Student: The target is a PqqD family protein from Bacillota.

Target sequence: MLYDKEIPKLLNIKWRYEGEGEFIIYQHPITGMLDILNPVASIIFANCDGVNSVEDICSKIQSEYVDVDRDTINEDVCSFINYLIKEEILFLV

Starting minibinder sequence: MTKDERIRLLALAILLISKEQLEYQAKNEGVDPKIIEERLKRVEEVKEEGKTMEPWDFLQESVKAAPEVGAPDGLEERIDEALKKV

Structure prediction before any mutation:
Amino acid sequence: MLYDKEIPKLLNIKWRYEGEGEFIIYQHPITGMLDILNPVASIIFANCDGVNSVEDICSKIQSEYVDVDRDTINEDVCSFINYLIKEEILFLV
Amino acid sequence: MTKDERIRLLALAILLISKEQLEYQAKNEGVDPKIIEERLKRVEEVKEEGKTMEPWDFLQESVKAAPEVGAPDGLEERIDEALKKV
């Protein structure tokens, strides 16, 4: 579980938006393998910039998904950020 | 062009990149020919299976089938170049 004030930052990752900005494709910096992210994961990924907190990221997602419960959004954001930490491509500032 | 059509073209572009990379690895890096043959077979399987998949599923399977692409700083350029060919 991450605190709302935590500020995630991706390592130097090669990535781009595709599908008219709807999703991200990136290349893992260690393995060189490609991966794609669904739209929600893409919002999280793009905002792990060392400036936006977990709360800021949740708010950005909430603005796109007005009918989704905030606790559900927070759980998804934290789950994905923890996944990226486990992959060794993201750290908390 | 529709979103679904764009996703399918991206999937095809990734499969093309994968085929080219596997051929490069076979010629230049001494990768076991059996591994190359298996990976090329998978790329063709995904291309054929993708005709009946949902576009997002096709894209995901295409990405899973891709080898290490060894991309330099030009991931965007490599994808854009492949998109011109598909």
């Amino acid at each position: 579980m991450l605190y709302d004030k935590e500020i995630p930052k991706l390592l130097n990752i090669k990535w781009r938006y595709e599908g008219e900005g709807e999703f991200i494709i990136y290349q893992h910096p260690i393995t060189g393998m490609l991966d794609i992210l669904n739209p929600v994961a893409s919002i999280i990924f793009a905002n792990c910039d060392g400036v936006n907190s977990v709360e800021d990221i949740c708010s950005k997602i909430q603005s796109e998904y007005v009918d989704v419960d905030r606790d559900t959004i927070n759980e998804d954001v934290c789950s994905f950020i923890n996944y990226l930490i486990k992959e060794e491509i993201l750290f908390l500032v | 062009m529709t979103k679904d059509e764009r996703i399918r073209l991206l999937a095809l572009a990734i499969l093309l990149i994968s085929k080219e990379q596997l051929e490069y690895q076979a010629k230049n890096e001494g990768v076991d020919p059996k591994i190359i043959e298996e990976r090329l077979k998978r790329v063709e399987e995904v291309k054929e299976e993708g005709k009946t998949m949902e576009p997002w599923d096709f894209l995901q399977e295409s990405v899973k089938a891709a080898p290490e692409v060894g991309a330099p700083d030009g991931l965007e350029e490599r994808i854009d170049e492949a998109l011109k060919k598909v």

Every structure and outcome here is predicted, with no binding measurements involved.

What happens with I14L/Q60K/G74N in the binder?

Tutor: I14 in helix 1 rests against target I25, and Q60 in helix 3 against target I36, while loop residue G74 has no steady partner. The variant ranks lower, so the starting design remains the baseline. It cannot be placed reliably on the target, which leaves no new contacts to interpret, and no single change can be blamed.

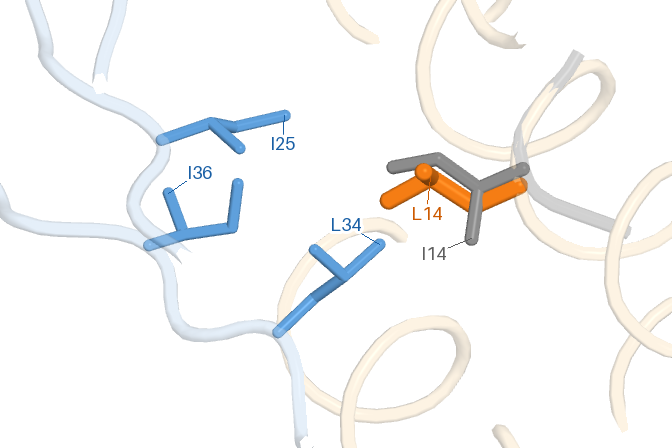
I14L near target I25, L34 and I36, with the old side chain in gray, the new one in orange and target residues in blue. Dashes in these pictures mark polar contacts in a single prediction; the discussion ignores those that don't recur across predictions.

Student: What about E76F?

Tutor: E76 in helix 4 lies against target R16 and makes a backbone hydrogen bond to it. The change brings a large predicted gain and joins the baseline. F76 spreads across target K14, W15, R16 and I25. Binder L75 also picks up target Q27, while binder I79 loses its contacts. The ring probably suits a greasy patch formed partly by the long carbon stems of lysine and arginine.

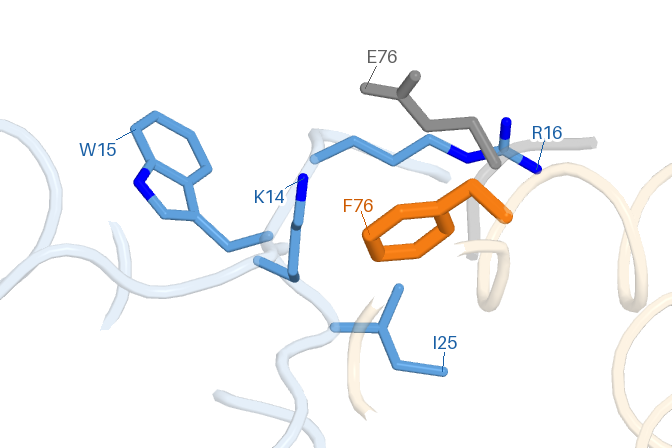
E76F with target K14, W15, R16 and I25.

Student: And L75Y, next door?

Tutor: L75 touches target Q27 and L34. Predicted binding is reduced, so the baseline keeps leucine. Tyrosine reaches the same two residues, but binder V63 loses target D35, and binder V69 loses both target L34 and a backbone hydrogen bond with target G32. In this setting, the larger ring may nudge helix 3 away.

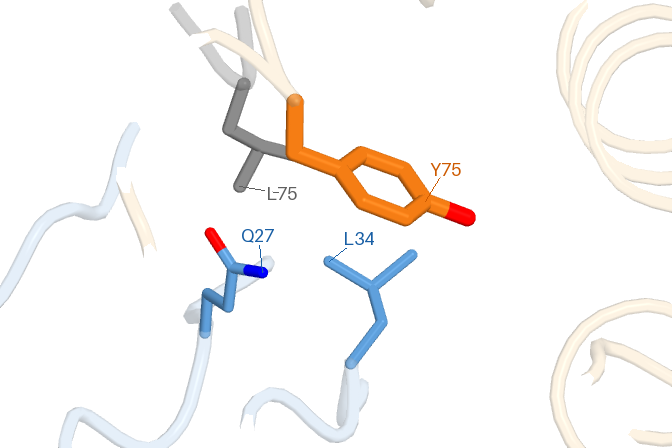
L75Y with target Q27 and L34.

Student: How does L10V fare?

Tutor: L10 in helix 1 sits against target E18 and F23. The modelled interaction gets much weaker, and the variant is set aside. Valine only grazes target E18 and I25, apparently too short to fill the space in this pose. Binder R6 also switches its salt bridge from target E20 to E18, coming close to the like charge of target R16.

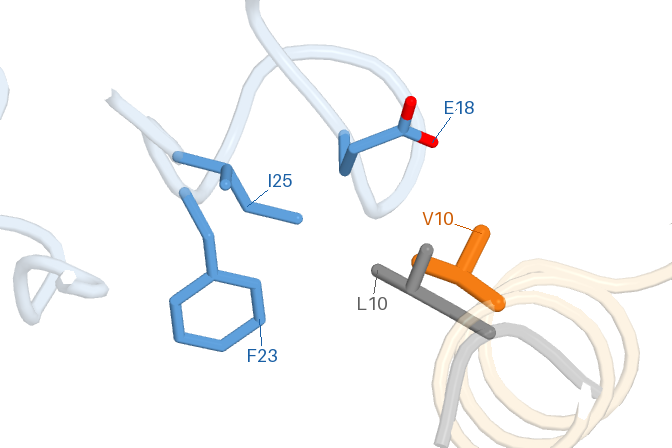
L10V with target E18, F23 and I25.

Student: What does A71Y do?

Tutor: A71, in a loop, only brushes target Q27. Tyrosine is predicted to be tolerated, ranking about level, and is not carried forward. It makes backbone hydrogen bonds with target Q27 and G32 and leans on L34. However, binder V69 gives up target G32 and L34, and binder V63 gives up target D35, so the gains and losses may cancel.

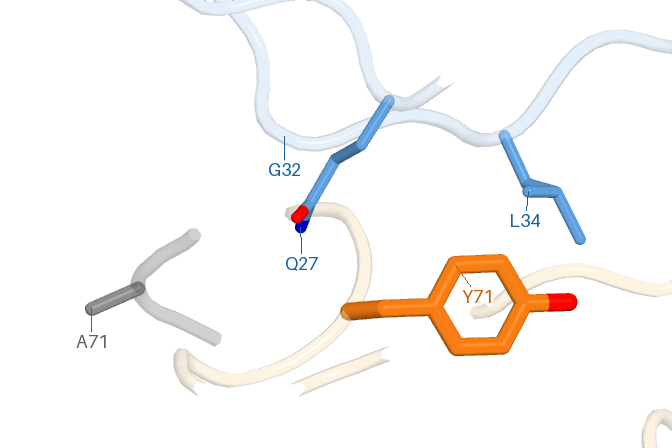
A71Y with target Q27, G32 and L34, the old binder overlaid on the new pose.

Student: What if the change is Q60N?

Tutor: Q60 lies against target I36. This is a predicted loss, so glutamine stays. Asparagine, one carbon shorter, still reaches that isoleucine, but the backbone hydrogen bond between binder V69 and target G32 disappears. Helix 3 may have to adjust to keep the shorter side chain in contact.

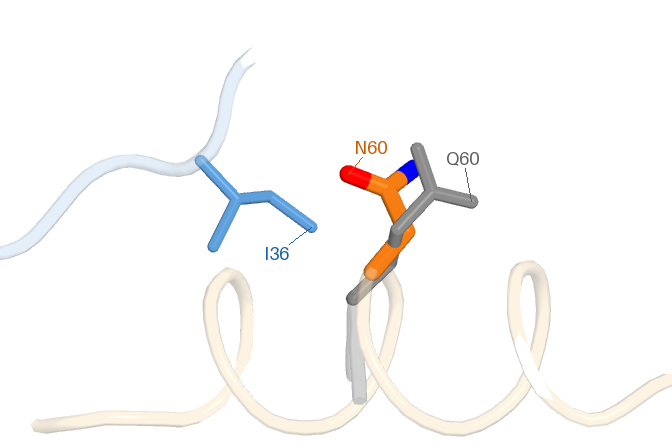
Q60N with target I36.

Student: And reversing a charge with D80K?

Tutor: D80 in helix 4 forms a salt bridge with target R16. The change is predicted to be severely damaging and is dropped. No dependable bound arrangement emerges, so the reason is an inference: lysine would put a positive charge beside the target's arginine, and the two would repel.

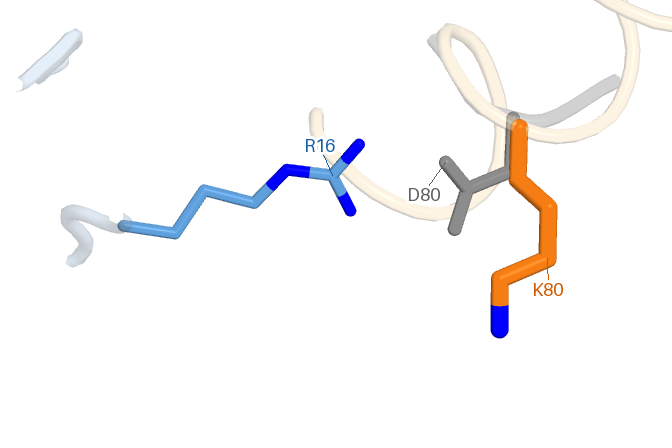
D80K with target R16.

Student: How does W56F/A66L/L83K compare?

Tutor: In helix 3, W56 covers target F23, I36, L37 and N38, and A66 skims target M33. L83 in helix 4 has no stable contact. Predicted binding is essentially unchanged, and the baseline stands. F56 keeps all those partners except L37, L66 meets target L34, and K83 pairs with target E18 while sitting near the positive R16. Other contacts come and go. A smaller aromatic ring seems workable at position 56, though its companions could be masking a cost.

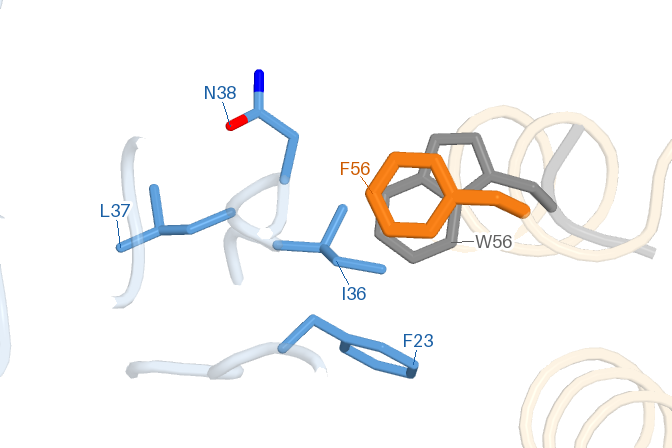
W56F with target F23, I36, L37 and N38.

Student: What about W56D at that position?

Tutor: Here the tryptophan lying across target F23, I36, L37 and N38 gives way to a small acid. The variant ranks far lower and is discarded. Its position on the target is uncertain. Aspartate probably fails to cover this mostly hydrophobic patch, and burying its charge there would be costly.

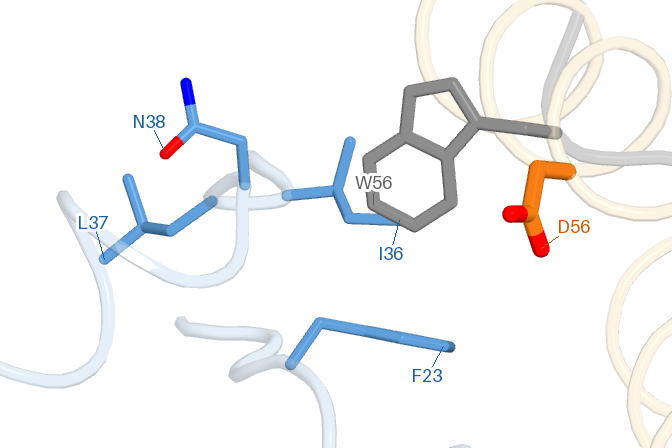
W56D with target F23, I36, L37 and N38.

Student: What comes of F76W?

Tutor: F76 contacts target K14, W15, R16 and I25. With tryptophan the modelled interaction gets weaker, so phenylalanine is retained. The same residues are touched, and the contacts therefore do not explain the loss. The double ring may simply fit less comfortably.

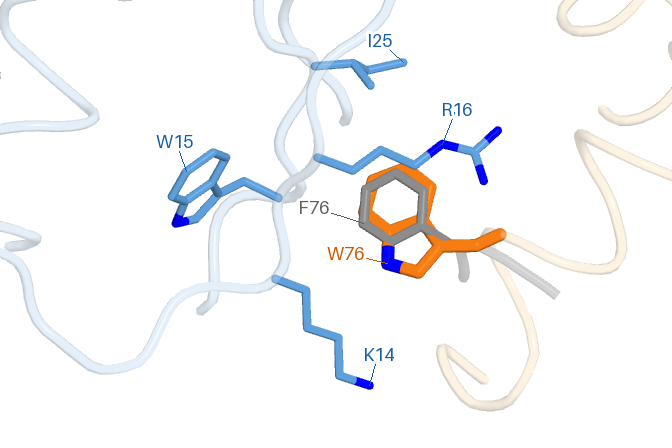
F76W with target K14, W15, R16 and I25.

Student: And G70Q?

Tutor: Loop residue G70 makes a backbone hydrogen bond to target Q27. Replacing it is predicted to be damaging, and glycine stays. Glutamine finds no lasting partner, binder V69 loses target L34, and binder R6 loses its salt bridge with target E20. Glycine allows backbone angles that other residues resist, which this loop may need.

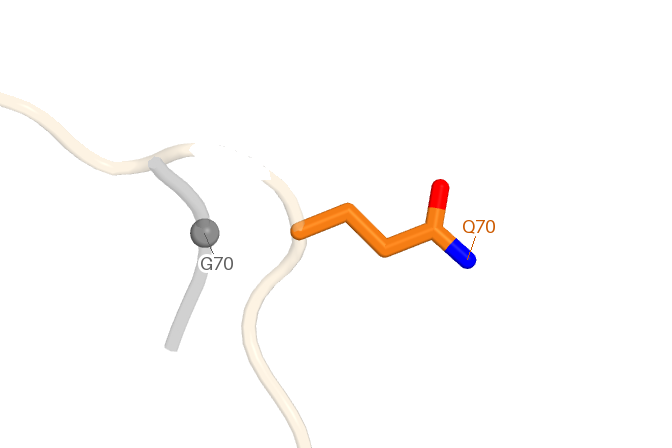
G70Q, with no target residue near enough to be drawn.

Student: What is the effect of D80E?

Tutor: D80 pairs with target R16, and glutamate carries the same charge on a longer side chain. The variant ranks lower and is not kept. The salt bridge survives, so the contacts offer no clear explanation. Holding a more flexible side chain in place may cost something.

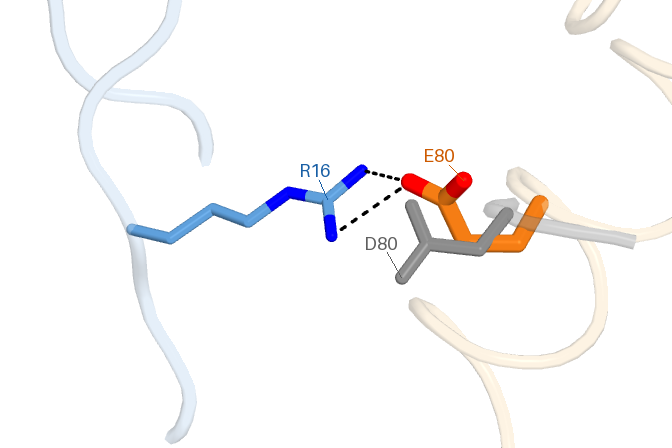
D80E with target R16.

Student: How about L10V/P67N/L75Y together?

Tutor: L10 touches target E18 and F23, P67 in helix 3 makes glancing contact with target M33, and L75 touches target Q27 and L34. The combination is predicted to be advantageous, and all three changes enter the baseline. The binder shifts on the target. N67 settles against target M33 and L34 and hydrogen-bonds to the L34 backbone, V10 reaches target E18 and F23, and Y75 keeps target L34. Binder R6 gains a hydrogen bond to the backbone of target G19, although salt bridges to target E20 and E22 are lost.

L10V and L75Y each rank lower alone, so context matters. Asparagine can donate a hydrogen bond that proline cannot, and it may favor a pose that accommodates the other two. Without P67N alone for comparison, the credit belongs to the set.

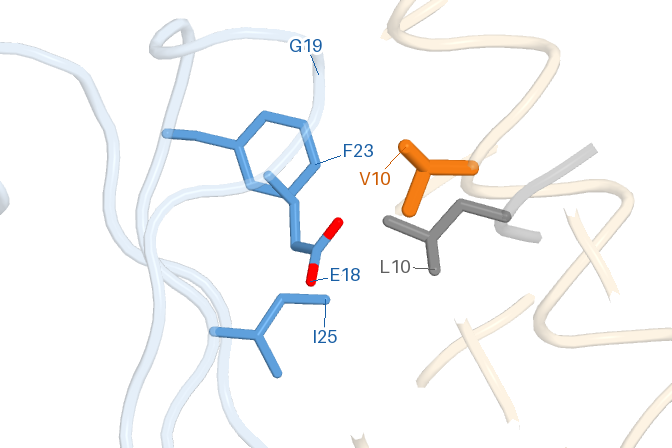
L10V with target E18, G19, F23 and I25.

Student: What happens with I7W?

Tutor: I7 in helix 1 rests on target F23. Predicted binding is improved, and this variant becomes the baseline. W7 keeps that contact, extends to target E22 and P39, and hydrogen-bonds to E22. Binder R6 also regains its salt bridge with target E20, while a few packing contacts elsewhere go. Tryptophan likely suits this mixed surface because it offers both a broad ring and an NH donor.

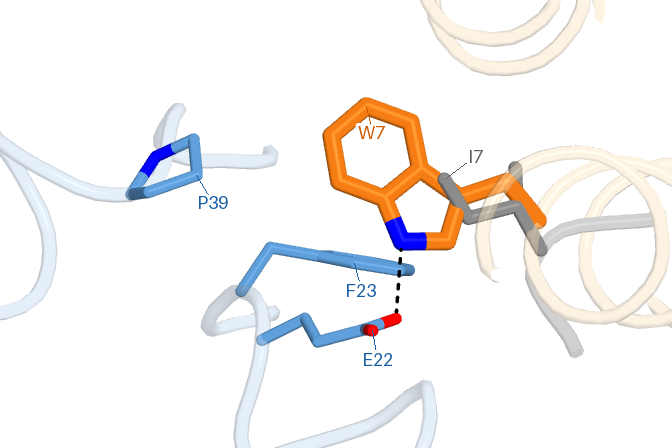
I7W with target E22, F23 and P39.

Student: And K3L/R6L/Q60M?

Tutor: In helix 1, K3 touches target E22, while R6 lies against target G19 and E20 and forms salt bridges with E20 and E22. Q60 contacts target I36. The result is a large predicted loss, so none is kept. L3 and L6 still touch target E22 and E20 respectively, but the salt bridges are gone, and M60 hardly reaches target I36. Binder W7 loses target P39 and its hydrogen bond to E22. Removing positive charge beside these acids is a plausible cause, though the three changes cannot be separated.

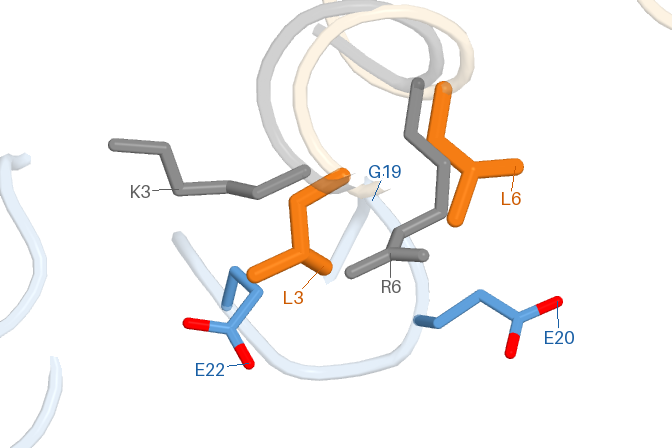
R6L and K3L with target G19, E20 and E22.

Student: How does N67I fare?

Tutor: N67 nestles against target M33 and L34, with a hydrogen bond to the L34 backbone. Predicted binding is sharply reduced, so asparagine remains. Isoleucine has only a faint contact with target M33. Its branched, nonpolar side chain cannot make the hydrogen bond, which suggests that asparagine's polarity and shape both matter against this strand.

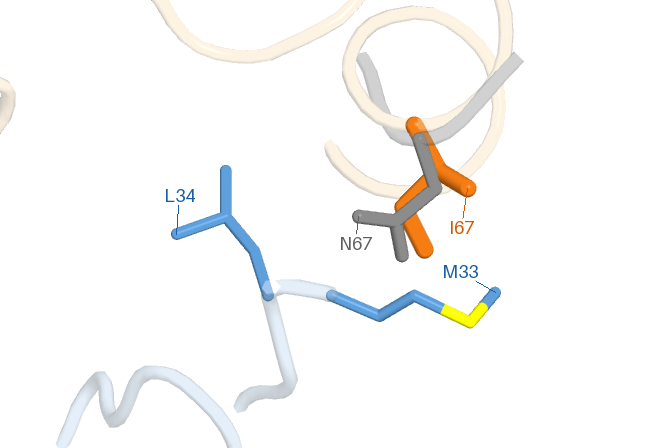
N67I with target M33 and L34.

Student: What does D80A do?

Tutor: D80 still has its salt bridge with target R16. Alanine is predicted to be tolerated, with about the same rank, and the baseline stays as it is. A80 makes no steady contact, so the bridge appears dispensable, at least in this design. That fits the idea that lysine's large predicted loss comes from adding a positive charge more than from removing a negative one.

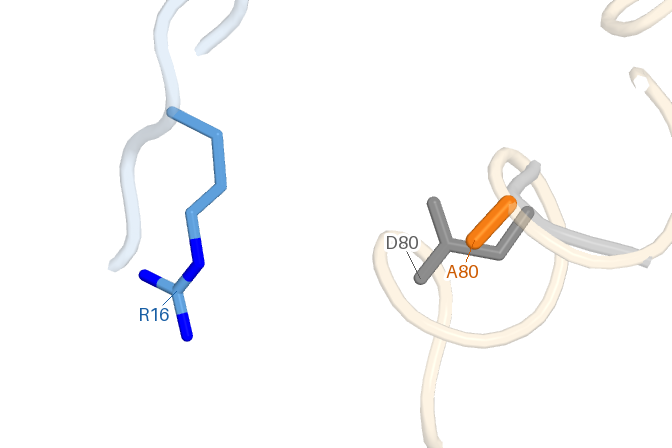
D80A with target R16.

Student: Which design ranks highest overall?

Tutor: The one carrying I7W/L10V/P67N/L75Y/E76F. It ranks far higher than the start, and its interface is predicted with confidence.

Final sequence: MTKDERWRLVALAILLISKEQLEYQAKNEGVDPKIIEERLKRVEEVKEEGKTMEPWDFLQESVKAANEVGAPDGYFERIDEALKKV

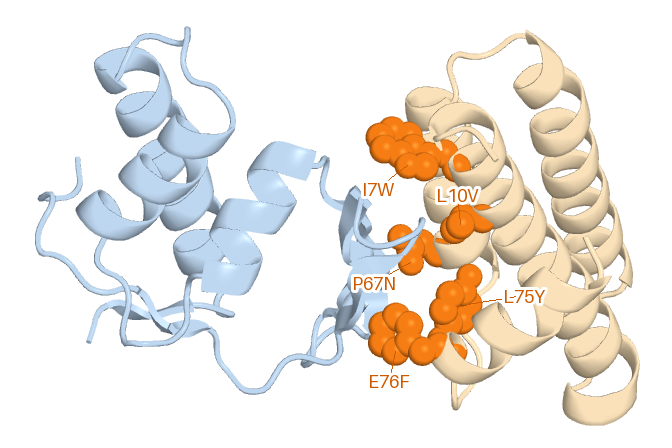
The whole final complex, with the target in pale blue, the binder in pale orange and side chains that differ from the start as orange spheres.

Student: So what does this target want from a binder?

Tutor: The predictions favor aromatic side chains at three binder positions: phenylalanine at 76 against target K14, W15, R16 and I25, tryptophan at 7 against target E22, F23 and P39, and tryptophan or possibly phenylalanine at 56 over target F23 and I36. They also favor asparagine at 67, bonded to the backbone of target L34, along with glutamine at 60, glycine at 70 and probably arginine at 6, facing target E20 and E22. Valine at 10 and tyrosine at 75 are favored only in combination with each other and N67.

They argue against aspartate at 56, isoleucine at 67, enlarging 76 to tryptophan, and making positions 3, 6 and 60 hydrophobic together. At 80, aspartate or alanine is predicted to serve, while glutamate is best avoided, and lysine beside target R16 even more so.